Designing a minibinder against dihydroorotase

The target is dihydroorotase from Flavobacteriaceae, possibly a single domain of it.

Target sequence: MRNLLIIPIMLLLAFQVEAQNQTEPVRVGDVLVINQTKNQAFKSLDLPKANFIIKKGGIANYKSLNGKRVEVTAVETNDAGETTVKLQREDGSKFFRTHTTISANIDEALENGELIL

Starting binder: SEEEVYEAIVEFLKAAIKQDKKPLKTHKRLLRIFKKQAKAQGEPSENRRKVMKKTIALIIRTTILIIASIAIIKFLKKNKKELKEDILFLLNN

Modelled complex:
């Protein structure tokens, strides 16, 4: 009966829409470790520029991030499917003495090793 | 018309399959990375274990959605073809 198959088709359509909204395995509250690979500038972290940090009275030492534990405070996925996380220091201190949060492209960061579980 | 509805659903499912393939590929790569890290560090941390389980669940979910979407597309195309054949049979008899 064709009418009996409309229900599973509509359920599949609804599941496809819902699945598109929930694609990230990393959640708010997860803890990650910042890892600087090969003494290169971070590629997946969105960090404030040095002149802005210094203007606010901070210390623009990007290498000091290496080994620091951070906690995910927000997870946002854009229309292109790119997922950005907001991170805070696990110990409650500020990045560079100026910034409570930084942002990262989470999938890129996990793939390139800049953020480690 | 019924045919237009079938075609709209087929096109939606084709687009959804294409969109599903991106996160599926990413999640498979992430799982390989997590497994290598777990092997290098001995037993995985509780945090890594939780994220790996979620990653596996997302891979399974997306794979099931792709397979089901393909099956529905095939079913809808078969029904459209059978309707056209029934009309041609009636016109020839």
């Amino acid at each position: 009966m064709r009418n009996l198959l409309i229900i599973p088709i509509m359920l599949l359509l609804a599941f496809q829409v819902e699945a598109q909204n929930q694609t990230e395995p990393v959640r708010v509250g997860d803890v990650l470790v910042i890892n600087q690979t090969k003494n290169q500038a971070f590629k997946s972290l969105d960090l404030p520029k040095a002149n802005f940090i210094i203007k606010k009275g901070g210390i623009a030492n990007y290498k000091s991030l290496n080994g620091k534990r951070v906690e995910v405070t927000a997870v946002e996925t854009n229309d292109a499917g790119e997922t950005t996380v907001k991170l805070q220091r696990e110990d409650g201190s500020k990045f560079f003495r100026t910034h409570t949060t930084i942002s990262a492209n989470i999938d890129e960061a996990l793939e390139n090793g800049e953020l480690i579980l | 018309s019924e045919e237009e509805v079938y075609e709209a659903i087929v096109e939606f499912l084709k687009a959804a399959i294409k969109q599903d393939k991106k996160p599926l590929k990413t999640h498979k790569r992430l799982l390989r990375i997590f497994k290598k890290q777990a092997k290098a560090q001995g037993e995985p941390s509780e945090n890594r274990r939780k994220v790996m389980k979620k990653t596996i669940a997302l891979i399974i979910r997306t794979t099931i959605l792709i397979i089901a979407s393909i099956a529905i597309i095939k079913f809808l195309k078969k029904n459209k073809k059978e309707l056209k054949e029934d009309i041609l049979f009636l016109l020839n008899n």

All structures and binding outcomes described here are computed predictions rather than measurements.

1. What does F12I do to the starting design, our first incumbent? In the binder's first helix, F12 rests against target L13 and V17. Result: Predicted binding is far weaker, and F12 stays. The variant cannot be placed reliably on the target, so its contacts are unknown. The smaller, branched isoleucine probably cannot cover the hydrophobic patch that the ring spans.

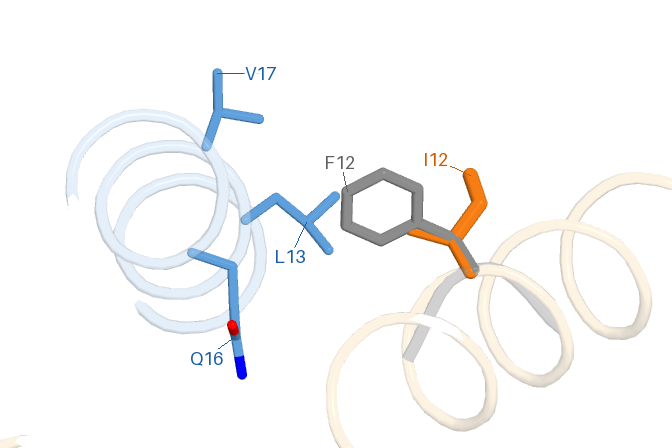
F12I laid onto the earlier pose, with the old side chain gray, the new one orange, and target L13, Q16 and V17 blue. Only one of the repeated predictions is pictured each time, with dashes for its possible hydrogen bonds; the description keeps to bonds found in a majority of the models.

2. How does K54R fare in the binder's second helix? K54 lies against target P25 and R27, close to the latter's positive charge. Result: Predicted affinity increases, and this variant becomes the incumbent. Arginine keeps both contacts and adds a hydrogen bond to the backbone of target P25 and a salt bridge with target D30. Its longer reach and extra hydrogen-bond donors likely account for the gain, although the like charges remain close.

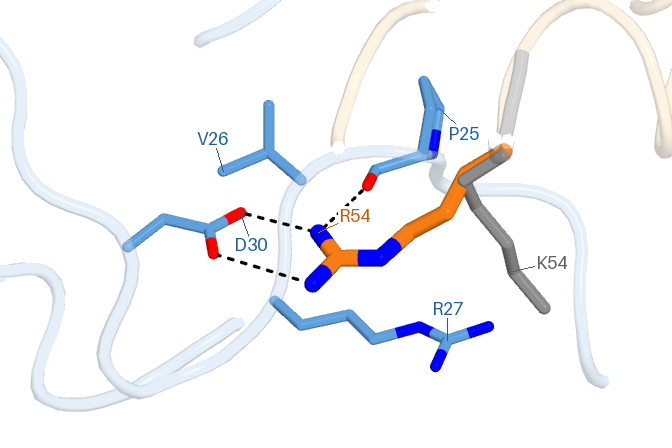
K54R beside target P25, V26, R27 and D30.

3. What follows from R29Y in the first helix? Binder R29 leans on target E111 and forms a salt bridge with it. Result: Predicted affinity decreases sharply, so R29 is retained. Tyrosine still touches target E111 but has no charge to pair with it, and binder H27 stops packing against target T23. This acidic part of the target seems to need a positive partner more than bulk.

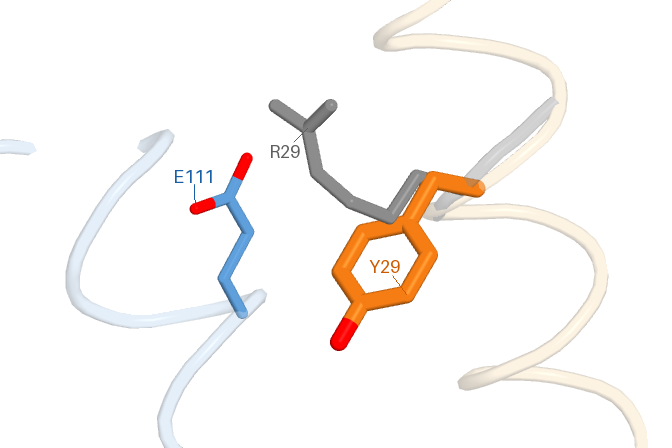
R29Y beside target E111.

4. Does S45A, in the loop between the binder's helices, make a difference? S45 only grazes target L117. Result: Predicted binding is about the same, and the incumbent stands. Alanine makes no lasting contact, suggesting that the serine hydroxyl contributes little in this design.

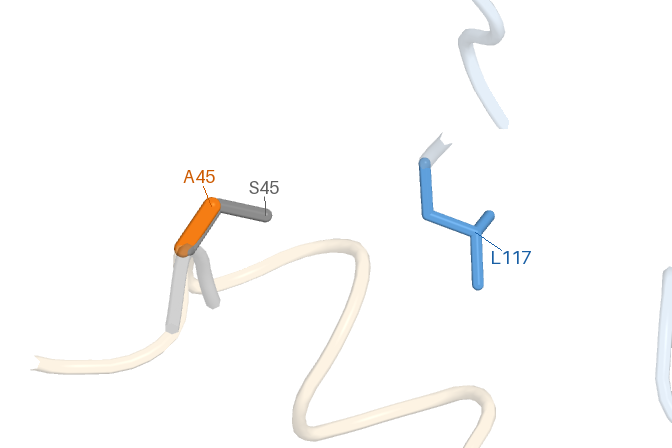
S45A near target L117.

5. What happens with L58V/R61M in the second helix? Binder L58 sits against target P25, while binder R61 touches target A19 and hydrogen-bonds to the backbone of target A19 and Q22. Result: Predicted binding is weaker, and neither substitution is kept. Valine just brushes target Q22, and methionine retains the A19 contact without either hydrogen bond. Lost packing and lost hydrogen bonds are both plausible causes, which this round cannot separate.

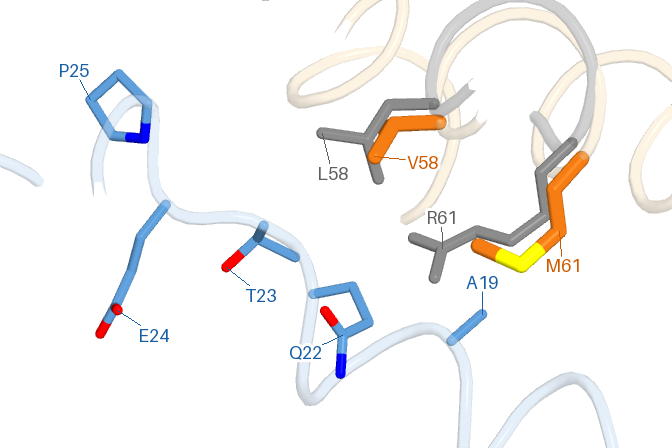
L58V/R61M with target A19, Q22, T23, E24 and P25.

6. What is the effect of Q37V/L76I, one substitution in each helix? Binder Q37 and L76 make only glancing contact with target L110 and I9, respectively. Result: Predicted affinity decreases, leaving the incumbent in place. Valine lightly touches target L117, and isoleucine still skims target I9. The binder shifts, gaining some contacts but losing those of its F12, A16 and Q19 with target L13, Q16 and Q20. That rearrangement may explain the loss, though either substitution could drive it.

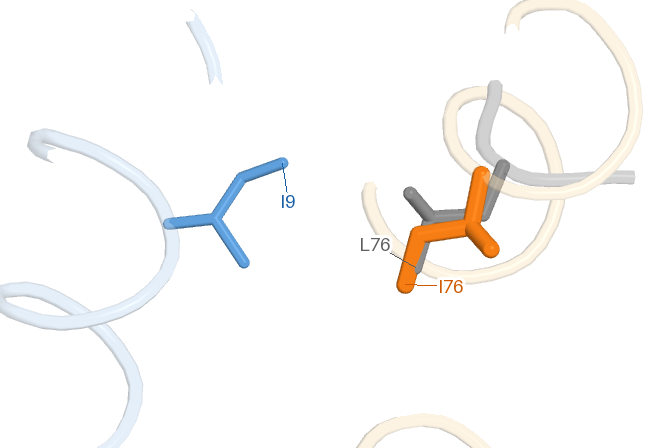
L76I near target I9.

7. How does L58Y compare? In the second helix, the incumbent's L58 presses against target P25. Result: Predicted affinity is essentially unchanged, and leucine stays. Tyrosine skims target A19, Q22, T23 and R27, while binder T26 and L30 move against target P25. Those contacts may offset the lost leucine packing and the loss of binder H27's hold on target T23.

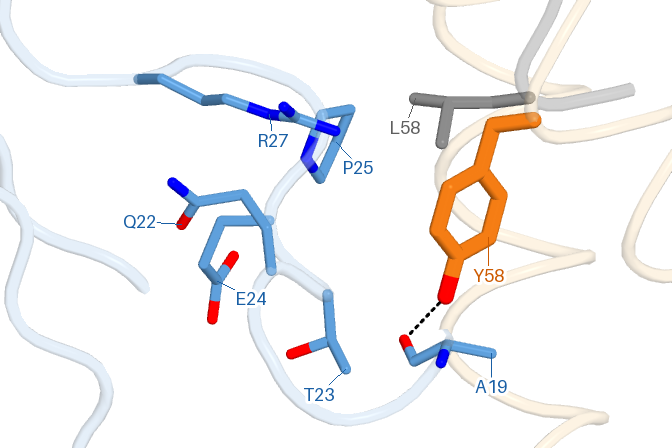
L58Y among target A19, Q22, T23, P25 and R27.

8. What does the charge reversal D20K do? In the first helix, binder D20 hydrogen-bonds to target Q16. Result: Predicted binding holds steady, and D20 remains. Lysine also hydrogen-bonds to that glutamine, whose neutral amide can both donate and accept, which probably explains why either charge is tolerated.

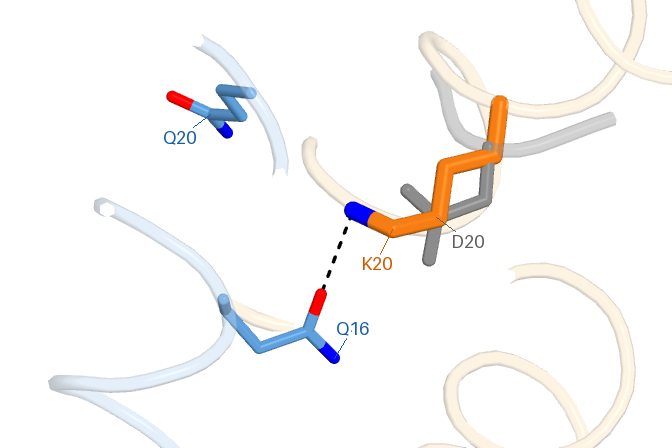
D20K with target Q16 and Q20.

9. What comes of L13M/R61A? Binder L13, in the first helix, meets target L13, and binder R61, in the second, touches target A19 and hydrogen-bonds to the backbone of target A19 and Q22. Result: Predicted binding is much weaker, and the pair is dropped. Methionine contacts target L12 instead, and alanine has no stable contact. As in round 5, the arginine's hydrogen bonds disappear, and now its packing goes too. This points toward R61, but neither round changes it alone.

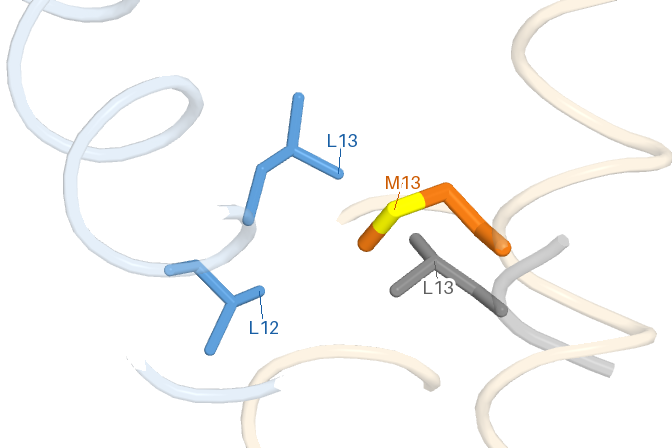
L13M beside target L12 and L13.

10. How does the design respond to S69L/D86G in the second helix? Binder S69 hydrogen-bonds to target Q16, while D86 has no consistent partner on the target. Result: There is little change in predicted affinity, and the incumbent continues. Leucine settles against target L12, and glycine stays out of contact. New hydrophobic packing may compensate for the lost hydrogen bond.

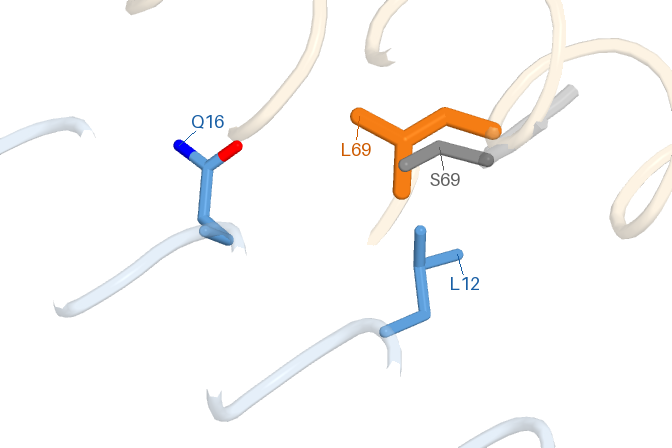
S69L with target L12 and Q16.

11. What about D86Y alone? Near the end of the second helix, the incumbent's D86 makes no lasting target contact. Result: Predicted binding is comparable, and the substitution is not adopted. Tyrosine finds no regular partner either, so its ring presumably has nothing to add in this pose.

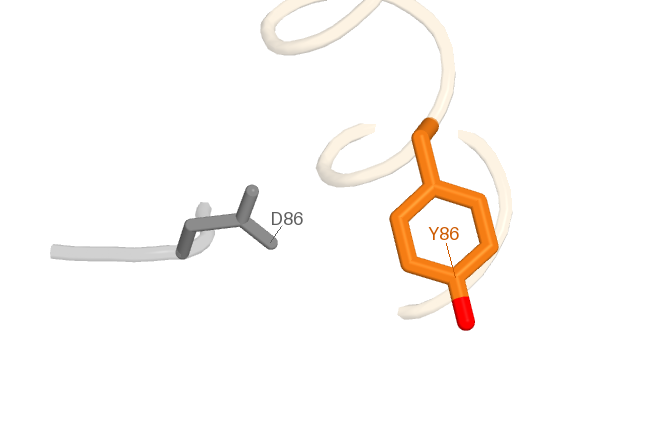
D86Y, with the old binder laid onto the new pose and no target residue close enough to draw.

12. What does D86Q do at the same site? It replaces the binder's unengaged aspartate with a neutral amide. Result: Predicted affinity stays level, and aspartate is kept. Glutamine also fails to engage the target, consistent with this position lying outside the incumbent's interface.

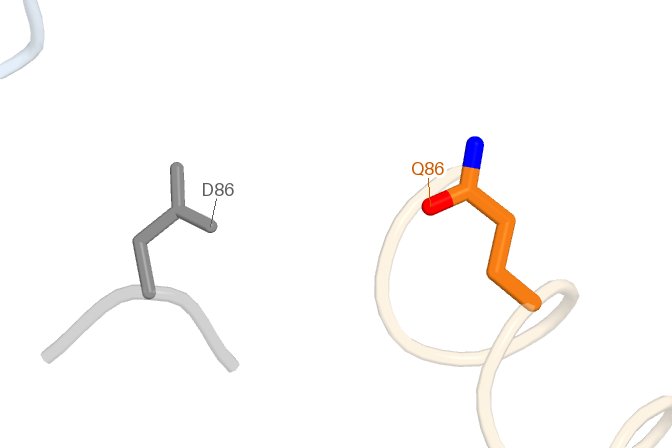
D86Q, with the old binder overlaid on the new pose and no target residue near enough to show.

13. How does D20L/N47V fare? Binder D20, in the first helix, hydrogen-bonds to target Q16, and binder N47, in the second, to the backbone of target V31. Result: Predicted binding is much the same, so the incumbent holds. Leucine brushes target Q16, and valine grazes target V31 and L117. Both hydrogen bonds go, but a new one from the backbone of binder L65 to target Q16 may partly compensate.

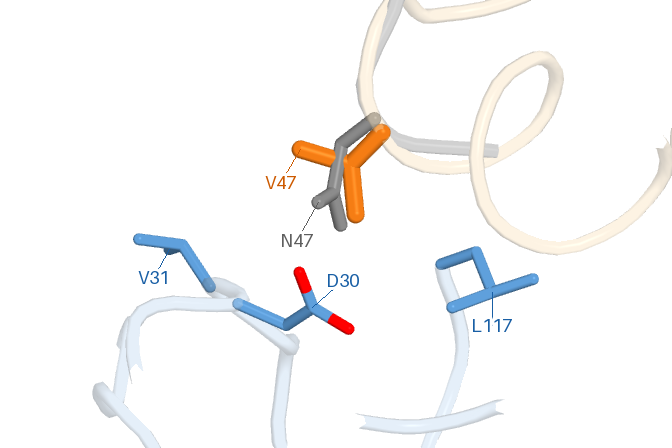
N47V near target D30, V31 and L117.

14. What happens with Q19R in the first helix? Binder Q19 forms a hydrogen bond with target Q20. Result: Predicted affinity is about equal, and Q19 stays. Arginine lies against the same residue without that bond, suggesting that the bond is dispensable or that packing replaces it.

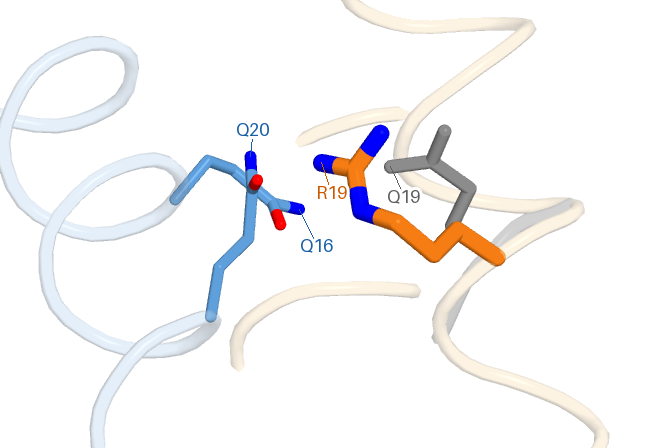
Q19R with target Q16 and Q20.

15. What does added bulk do in A68F? In the second helix, binder A68 sits against target L12. Result: Predicted binding shows no clear change, and alanine remains. Phenylalanine touches the same leucine and picks up no other partner, which may be why its size brings no benefit.

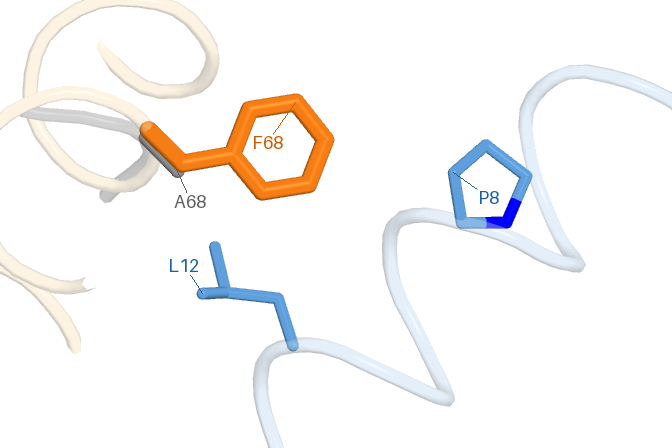
A68F near target P8 and L12.

16. What is the effect of P23Q within the first helix? Binder P23 scarcely reaches target T23. Result: The variant matches the incumbent in predicted affinity and is not carried forward. Glutamine packs more fully against target T23, and binder Q37 and N47 gain contacts with target I116 and V31. These added contacts do not explain the flat outcome.

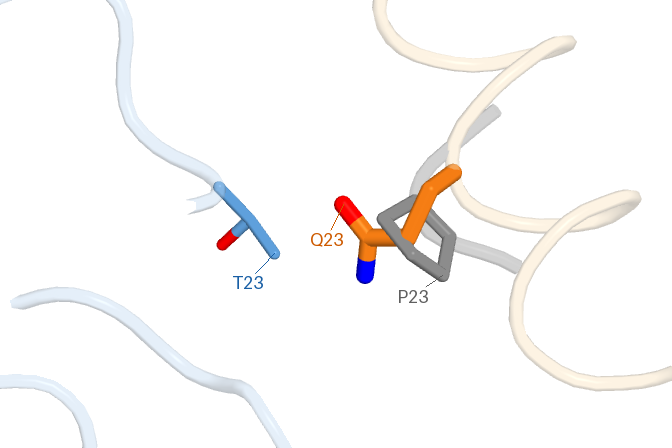
P23Q beside target T23.

17. How does T26R compare? In the first helix, binder T26 rests against target D107. Result: Predicted binding is stronger, and T26R joins K54R in the incumbent. Arginine forms salt bridges with target E24 and D107 and a hydrogen bond to the backbone of target T23, while binder R29 also pairs with D107. A long, positive side chain likely suits this site because it can reach two acidic residues at once.

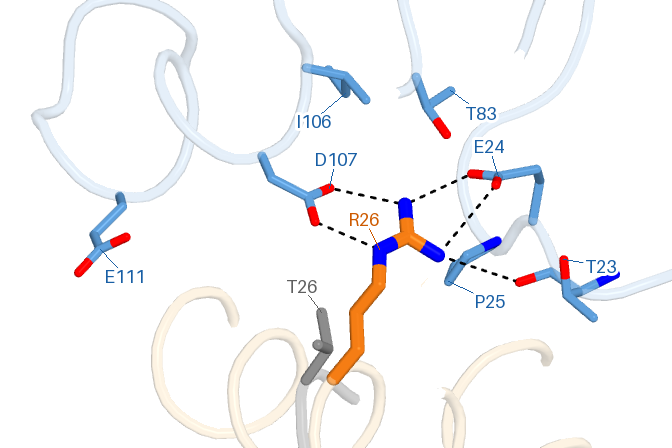
T26R among target T23, E24, P25, D107 and E111.

18. What follows from R48L/I72A in the second helix? Binder R48 lies against target L117 and hydrogen-bonds to its backbone, while binder I72 contacts target I9 and L12. Result: Predicted affinity increases greatly, and both substitutions enter the incumbent. Leucine keeps the L117 packing without the hydrogen bond, and alanine only grazes target L12. Elsewhere, binder F12 gains contacts with target Q16 and V17. The local losses do not explain the gain. Smaller side chains may let the helices seat better, but neither substitution can be credited alone.

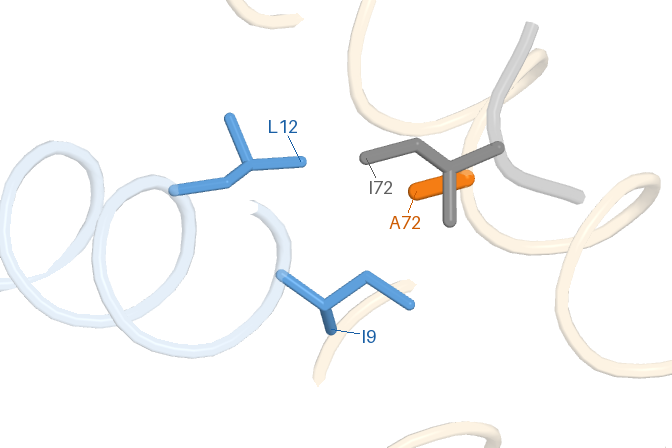
I72A with target I9 and L12.

19. What does T55F/L65V do in the second helix? Binder T55 now only brushes target P25, and binder L65 rests on target F15 and Q16. Result: Predicted affinity decreases, and the incumbent is retained. Phenylalanine packs against target P25, and valine keeps both of leucine's partners. However, binder R26 loses its salt bridge with target E24, as does binder R29 with target D107. Those losses may outweigh the new packing, though which substitution causes them is unresolved.

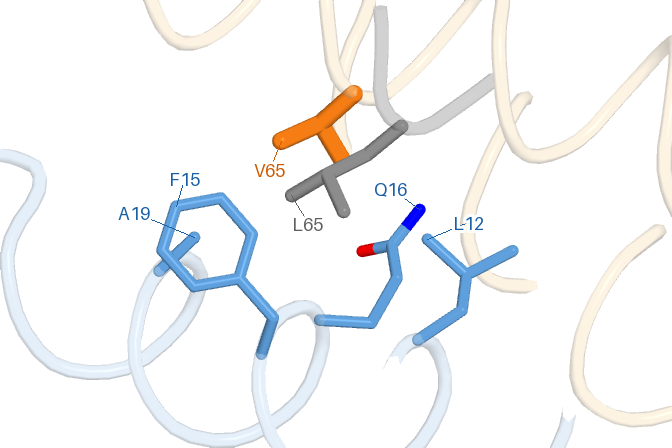
L65V among target L12, F15, Q16 and A19.

The best design overall carries T26R/R48L/K54R/I72A, and its predicted binding is far stronger than that of the start.

Final binder: SEEEVYEAIVEFLKAAIKQDKKPLKRHKRLLRIFKKQAKAQGEPSENLRKVMKRTIALIIRTTILIIASIAAIKFLKKNKKELKEDILFLLNN

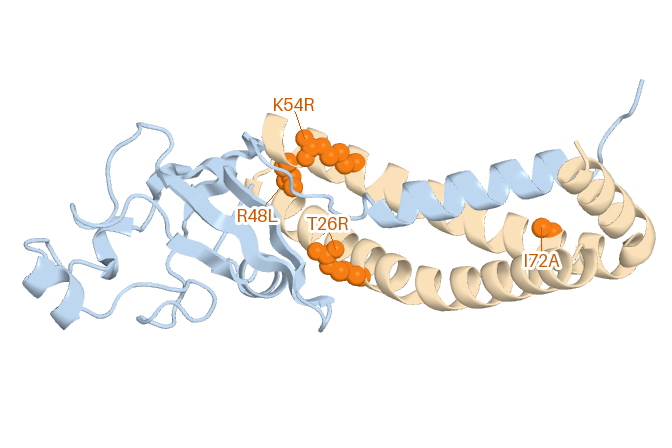
The whole final complex, with the target pale blue, the binder pale orange, and side chains that differ from the start as orange spheres.

What does this target want from a binder? The predictions favor long, positive side chains facing its acidic residues: arginines at binder positions 26 and 29 for target E24, D107 and E111, and at 54 for target D30 and the backbone of P25. They also favor phenylalanine over isoleucine at binder position 12, against target L13 and V17. Each of these preferences rests on a single substitution.

Paired substitutions give less direct support for binder R61, which hydrogen-bonds to the target backbone, and for leucine at 48 together with alanine at 72. In the final model, binder I9, L13 and L65 add hydrophobic cover along the target's N-terminal helix, while binder L30, F34, V51 and L58 cover target P25, L110 and L117.

The predictions argue against shrinking binder F12 or removing the charge of R29, and against the pairs L58V/R61M, L13M/R61A, Q37V/L76I and T55F/L65V. Binder positions 19, 20, 23, 45, 47, 68, 69 and 86 tolerate the substitutions tried, with no predicted gain. That tolerance may depend on the pose: in the final model, binder S45 hydrogen-bonds to the backbone of target L117 and binder D86 forms a salt bridge with target R2, so neither should be assumed free to change.